Client: The target is an outer membrane beta-barrel protein from Flavobacterium: MKKALLFAALCCFGVQSSIFAQESQPETTNEKEKPVYLYFALGANINSGFKLNDKLANAGFREIDEATPEFALGFRINIPDSKMYTDIEISGSFYDRNDGGFRTQSISSSSRLRVHYTIWENKDFMFAAGGDVSYTSYYVNLFSRNNYVDLDDLPNTMNNSHVSLRSGLFNVGPSVAFGFLRDTNFPLRINAGYDIGLTNGKWKSDFAYVDNTVKENGLGTFYVRLALWAW

The starting minibinder is: SHLEEELAILYIALMVGMHAKVPRNPQISVDTLKQFYSELFVLFVRSAIAAKEGDEEAQKQIIEELKEAREKYLN

The two are predicted to dock like this:
């Protein structure tokens, strides 16, 4: 995770430098594309189901739903004289459900590098395909609402508030992009892909030893995003 | 332009900062994340419109709002 965050930050700083260099470039008679475009995206993830869900269900907690909303900020990096482009994307997704005396909260953060080849394009549309690598961090909090807080006895109340678990997956997978409204001032792009977790994805806690943990290796995640102001 | 560069830097700082904050703060609420992303979405759409129209006063306003968001969410 720290390495993935550092990689994303370094890529973001490199993209900033390219943006600044492009802004100073003089206009010519031939139309030029900027080397870098910033976009914001909205979407959803649909995964194949966390193996952790078996443990949650057996304990009476609400399982983490397979579908979650996702928000992203990204950079499209154009390569001059090439049909290839790269997206660098940082995203977050979340889930929160209460069910009786229990609450399950899940948060994820992802860093993504997407490399696409533009298969065809015209002034209005584009279609591209390629692949992704990404690192996704998962954070799950489990709350029992059968506990209570006694403000007159805070030390005895603070012993058993919740369970916090974390995991992480390095992913690879294919993806596609479809761009439209490209000859307007607010182009749109639909990105879709399928991630497959390659690392063990073992659930851990920073606050306790986790016994009988599960591994999330092989977790599949379909994503779809609508990217705004995205060429 | 100078204003567009500053906007991009602020959006990157907010996203990278929140991405880094989540693993350090396991109690961060989903409601806080929804609010954060919703605010960035609105600001981003306004940024795109302001840049298209060449509205530098709007860009300056958005820059100040992003600085306030940075203080609110990352500190």
């Amino acid at each position: 995770m720290k390495k993935a965050l550092l990689f994303a930050a370094l890529c973001c700083f490199g993209v900033q430098s390219s943006i600044f260099a492009q802004e100073s470039q003089p206009e010519t008679t031939n139309e030029k594309e900027k080397p870098v475009y910033l976009y914001f995206a909205l979407g959803a993830n649909i995964n194949s189901g966390f193996k952790l869900n078996d443990k949650l269900a057996n304990a009476g907690f609400r399982e983490i739903d397979e579908a979650t909303p996702e928000f992203a900020l990204g950079f499209r990096i154009n390569i001059p004289d090439s049909k290839m482009y790269t997206d660098i994307e940082i995203s977050g997704s979340f889930y929160d459900r209460n069910d009786g005396g229990f609450r399950t909260q899940s948060i994820s953060s992802s860093s993504r590098l997407r490399v696409h080849y533009t298969i065809w394009e015209n002034k209005d549309f584009m279609f591209a395909a390629g692949g992704d690598v990404s690192y996704t961090s998962y954070y799950v909090n489990l709350f029992s609402r059968n506990n209570y807080v006694d403000l007159d006895d805070l030390p005895n109340t603070m012993n058993n508030s919740h369970v916090s678990l974390r995991s992480g997956l390095f992913n690879v997978g294919p993806s596609v992009a479809f761009g439209f409204l490209r000859d307007t001032n607010f182009p749109l792009r639909i990105n879709a892909g399928y991630d497959i977790g390659l690392t063990n994805g073992k659930w851990k806690s920073d606050f306790a030893y986790v016994d009988n943990t599960v591994k999330e290796n092989g977790l599949g995640t379909f994503y779809v995003r609508l990217a705004l102001w995205a060429w | 332009s100078h204003l567009e560069e500053e906007l991009a830097i602020l959006y990157i700082a907010l996203m990278v900062g929140m991405h880094a904050k989540v693993p350090r703060n396991p109690q961060i609420s989903v409601d806080t994340l929804k609010q954060f992303y919703s605010e960035l979405f609105v600001l981003f759409v306004r940024s795109a419109i302001a840049a298209k129209e060449g509205d530098e006063e709007a860009q300056k306003q958005i820059i100040e709002e992003l600085k306030e968001a940075r203080e609110k969410y990352l500190n």

Consultant: Every structure, and every gain, loss or tie in binding, is a computational estimate rather than a measurement.

Client: Binder loop residue I28 only grazes target Q105 and I107. If I28->L were the only change, would predicted binding stay the same?

Consultant: No, it would decrease, so the starting design remains our template. The variant finds no reliable placement on the target. Such faint contacts don't explain the loss, though the loop may prefer a beta-branched residue.

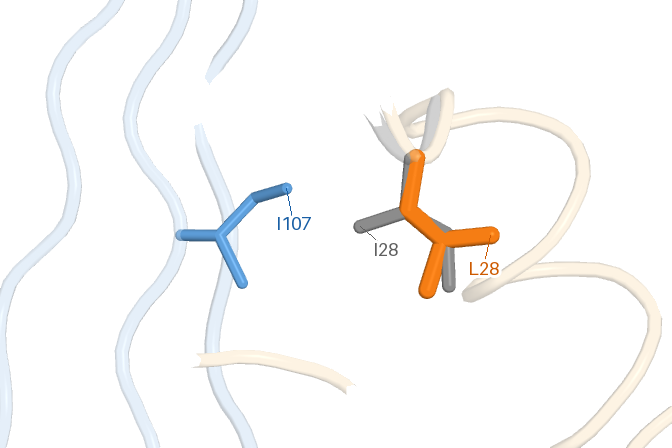
I28->L overlaid on the earlier pose near target I107, with the old side chain gray, the new one orange and target residues blue. Only one of the repeated predictions is pictured each time, with dashes for its possible hydrogen bonds; some don't hold up in repeat predictions, and the text doesn't count them.

Client: A48, in the binder's second helix, rests against target F186 and W229. What is the expected affinity change for A48->N?

Consultant: An increase, and this becomes the template. N48 keeps W229 but leaves F186, while binder V45 also reaches W229. A modest polar side chain seems to fit, though the contacts don't clearly explain the gain.

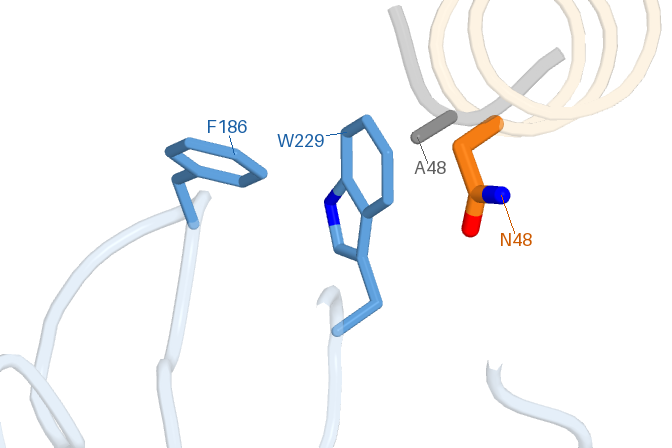
A48->N with target F186 and W229.

Client: That N48 now sits on target W229. Could N48->F cost the binder some of its grip?

Consultant: Yes, the predicted grip loosens sharply, and no convincing pose emerges. N48 stays. A site that accepts alanine and asparagine may lack room for a ring.

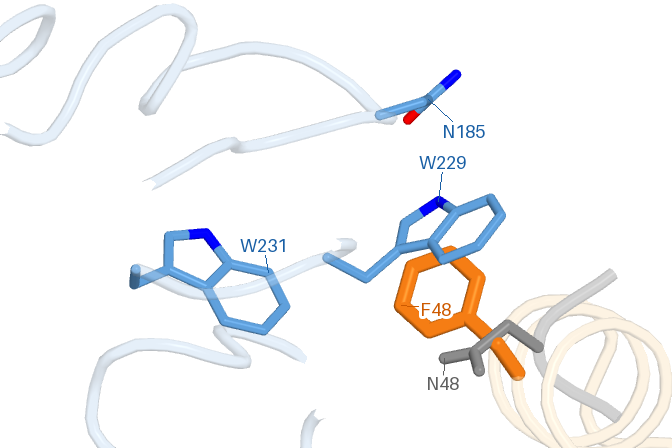
N48->F with target N185, W229 and W231.

Client: V16, in the binder's first helix, touches target F7. Would swapping the template for the V16->F variant improve our hit?

Consultant: No, it's predicted to be a lateral change, so we keep valine. The ring meets target I90 instead, probably trading one hydrophobic contact for another.

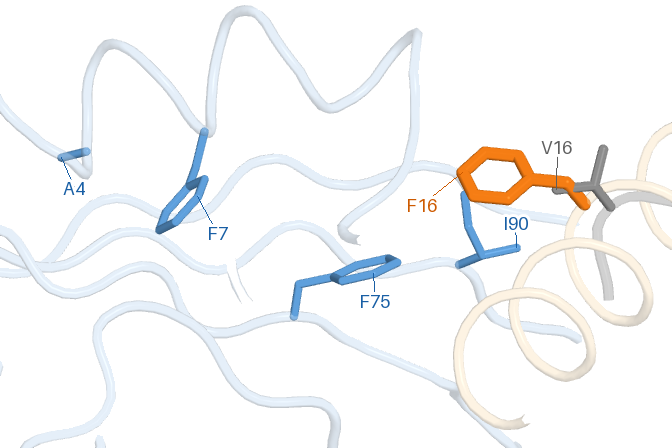
V16->F with target A4, F7, F75 and I90.

Client: Binder E4, early in the first helix, has no stable contact with the target. Following E4->K, how does the binder compare with the template?

Consultant: It is predicted to bind better and becomes the template. K4 lies against target W231, and binder Y11 and S47 join it there. Lysine's long chain and positive charge both suit an aromatic face, which may explain the gain.

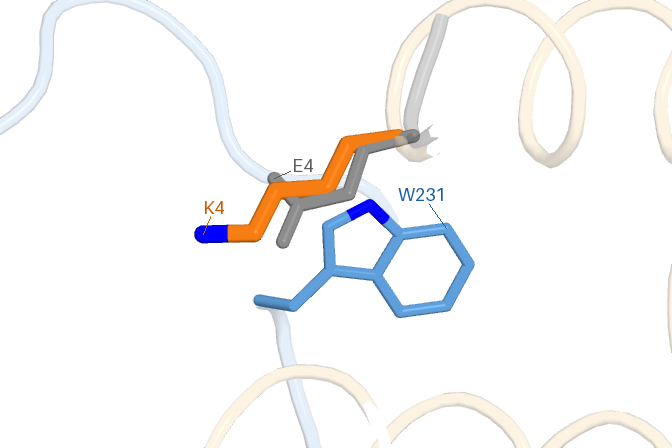
E4->K with target W231.

Client: Binder S47, in the second helix, touches that same W231. If S47->F were the only difference, would modelled binding hold steady?

Consultant: No, it would fall, so serine stays. F47 still touches W231, but binder Y11 shifts from there to target F40, and binder M15 loses target A72. The ring may crowd its neighbors.

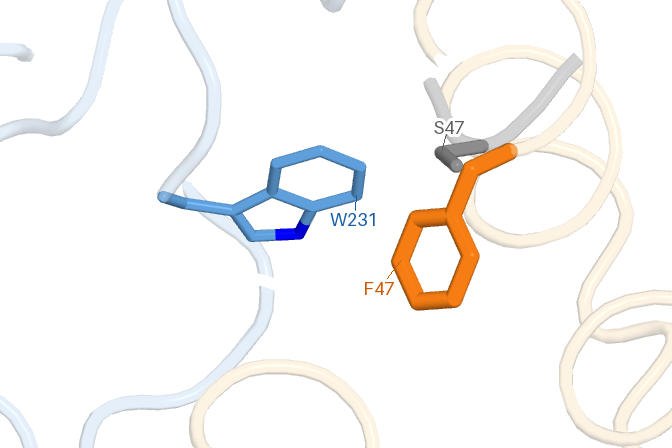
S47->F with target W231.

Client: Binder K52, farther along that helix, leans on target N185. What affinity change is expected for K52->R?

Consultant: None to speak of, and lysine stays. Arginine keeps the N185 contact, so either long, basic side chain seems to serve.

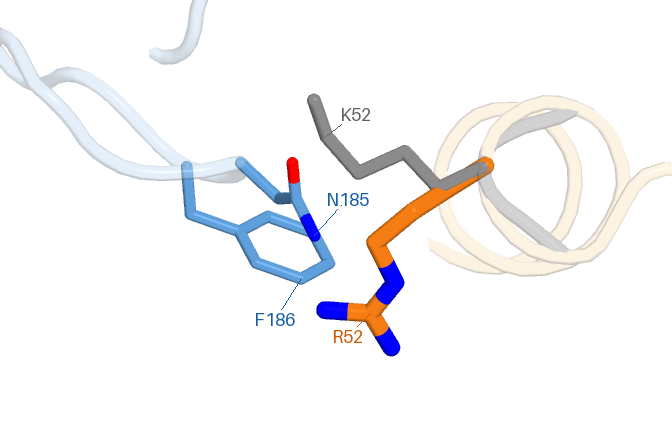
K52->R with target N185 and F186.

Client: F44, in the binder's second helix, nestles among target L38, Y39, F40, L73, W229 and W231. Could F44->M weaken the grip?

Consultant: Yes, the modelled grip is far weaker, so we retain F44. Methionine misses Y39 and W231, and binder K4 and Y11 also lose W231. A flexible chain probably cannot replace a broad, flat ring here.

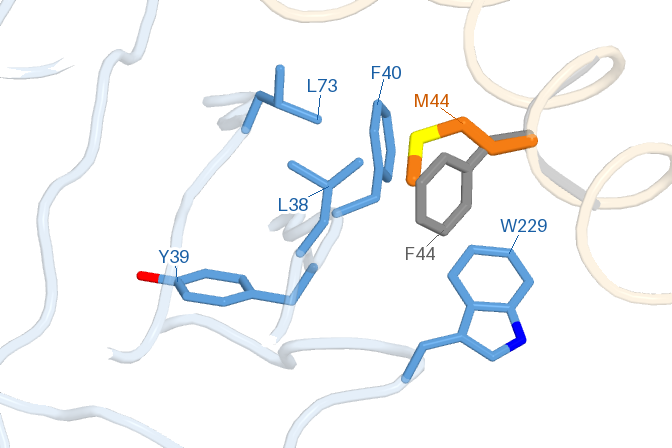
F44->M with target L38, Y39, F40, L73 and W229.

Client: Binder L7, in the first helix, also lies against target W231. Would adopting L7->I improve our hit?

Consultant: No, the prediction is a setback, and leucine stays. I7 still reaches W231, but binder Y11 and S47 no longer do. Branching closer to the backbone may disturb the packing around that tryptophan.

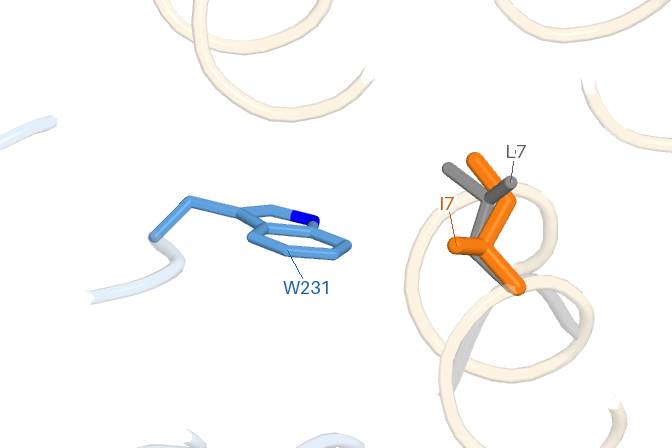
L7->I with target W231.

Client: Back to binder F44 and its patch around target F40 and W229. Following F44->V, how does binding compare with the template?

Consultant: It is computed to be worse, so F44 stays. Valine holds only L38 and F40, and binder K4 and Y11 again lose W231. The missing ring is the likely cause, though the contacts don't explain why methionine fares worse still.

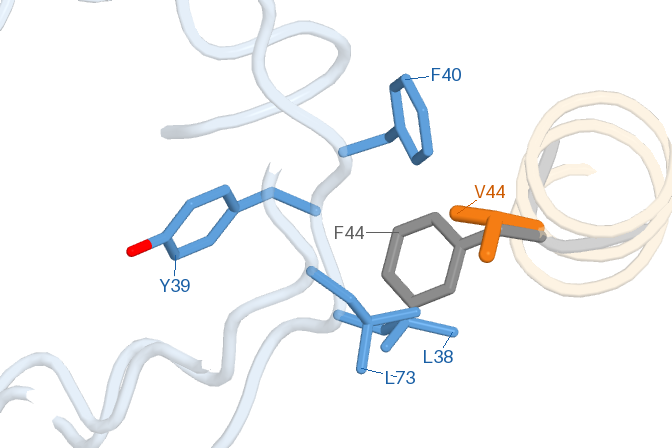
F44->V with target L38, Y39, F40 and L73.

Client: V22, late in the binder's first helix, just brushes target I107. With V22->I as the only difference, would predicted binding remain the same?

Consultant: No, it would increase greatly, making this the template. I22 packs against target I107 and Y139, so the extra carbon probably fills a gap. Nearby, binder Q27 hydrogen-bonds to target H162 and the backbone of binder P23 to target R166, although binder H19 loses its bond to the target S91 backbone.

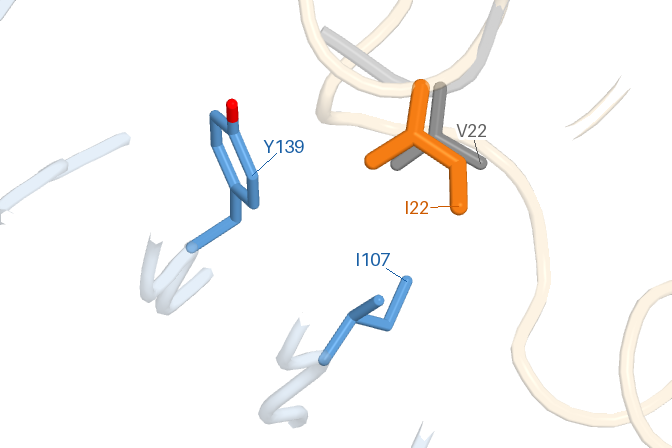
V22->I with target I107 and Y139.

Client: Binder I12, midway along the first helix, contacts target C12, V15 and L38. What is the expected affinity change for I12->L?

Consultant: A decrease, so isoleucine stays. Leucine keeps C12 but trades V15 and L38 for F75. Binder L40 also loses target F40, and binder N48 its hydrogen bond to the target W231 backbone. At equal size, shape appears to matter.

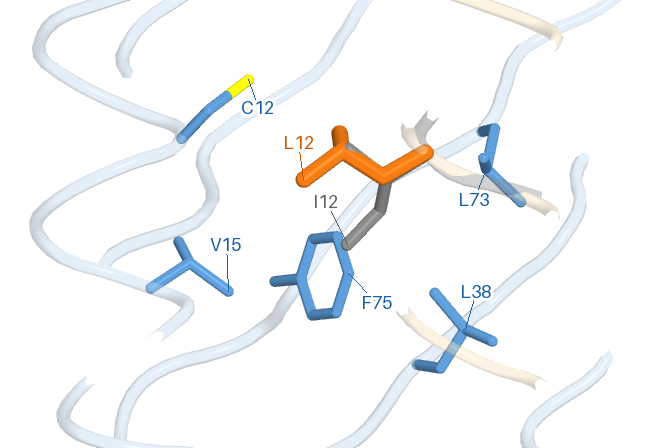
I12->L with target C12, V15, L38, L73 and F75.

Client: In the current template, binder N48 touches target F186, A230 and W231 and hydrogen-bonds to the backbone of W229 and W231. Could N48->Y cost some grip?

Consultant: Yes, a great deal in the prediction, so N48 stays. The binder adopts another pose, with Y48 against target F125, M126, F127 and F178. Like phenylalanine, tyrosine is probably too bulky for the original site and cannot reproduce the amide's bonding.

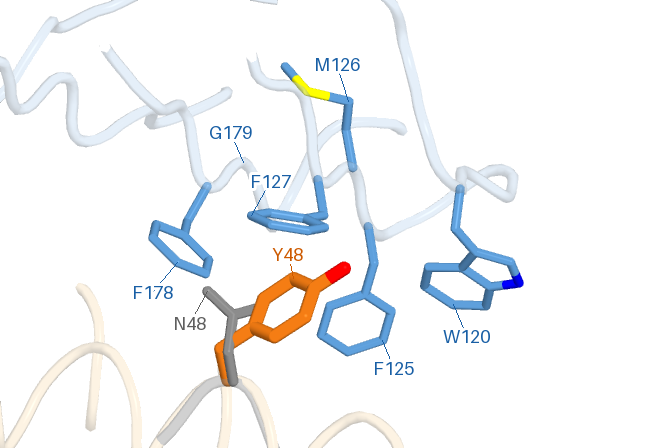
N48->Y with target W120, F125, M126, F127, F178 and G179.

Client: Returning to binder L7, which rests on target W231, would switching to L7->N improve our hit?

Consultant: No, it's a large predicted setback, and we keep leucine. N7 has no lasting target contact, and the pose changes. Together with the isoleucine round, this suggests the site needs both leucine's hydrophobicity and its shape.

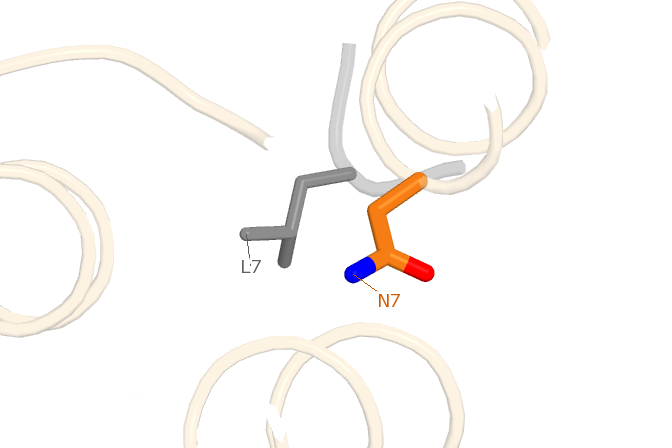
L7->N, with no target residue close enough to draw.

Client: Binder loop residue Q27 touches and hydrogen-bonds to target H162. Following Q27->L, how does the binder compare with the template?

Consultant: It is predicted to bind comparably, so glutamine stays. Leucine gives up the hydrogen bond but packs against target N141, F143 and H162, which plausibly compensates.

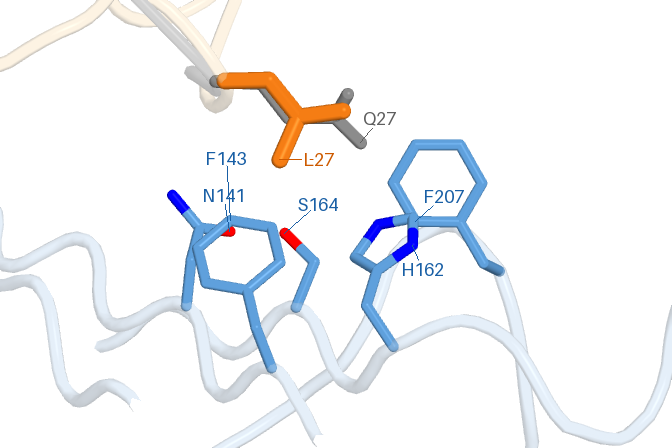
Q27->L with target N141, F143, H162, S164 and F207.

Client: Which design comes out best overall?

Consultant: The one carrying the mutations A48->N, E4->K and V22->I. It has a confidently modelled interface and is predicted to bind far better than the start: SHLKEELAILYIALMVGMHAKIPRNPQISVDTLKQFYSELFVLFVRSNIAAKEGDEEAQKQIIEELKEAREKYLN

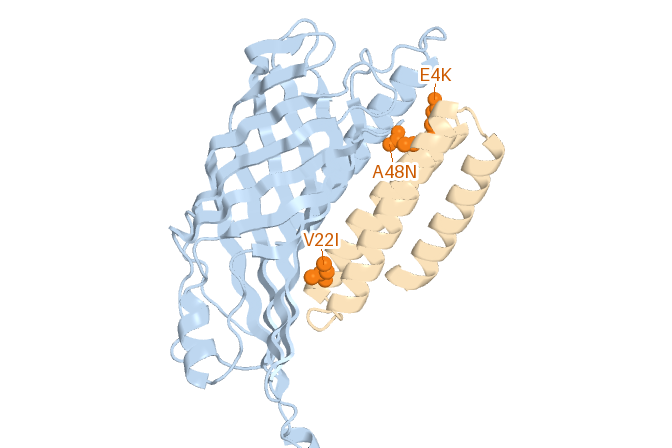
The whole final complex, with the target pale blue, the binder pale orange and side chains that differ from the start as orange spheres.

Client: So what does this target want from a binder?

Consultant: The predictions favor closely fitted hydrophobic packing, supported by hydrogen bonds. Around target W229 and W231, they favor an aromatic ring at binder position 44, leucine at 7, lysine at 4, a small residue at 47 and asparagine at 48, where it can bond to the target backbone. Elsewhere, isoleucine is preferred at 22 against target I107 and Y139, at 12 against target C12, V15 and L38, and at 28 in the loop.

Binder Y11, M15, H19, V30, Y37 and F41 also line the modelled interface but were not varied. Positions 16, 27 and 52 tolerate the alternatives tried. The predictions argue against rings at 47 or 48, removing the ring at 44, a polar residue at 7, and treating leucine and isoleucine as interchangeable.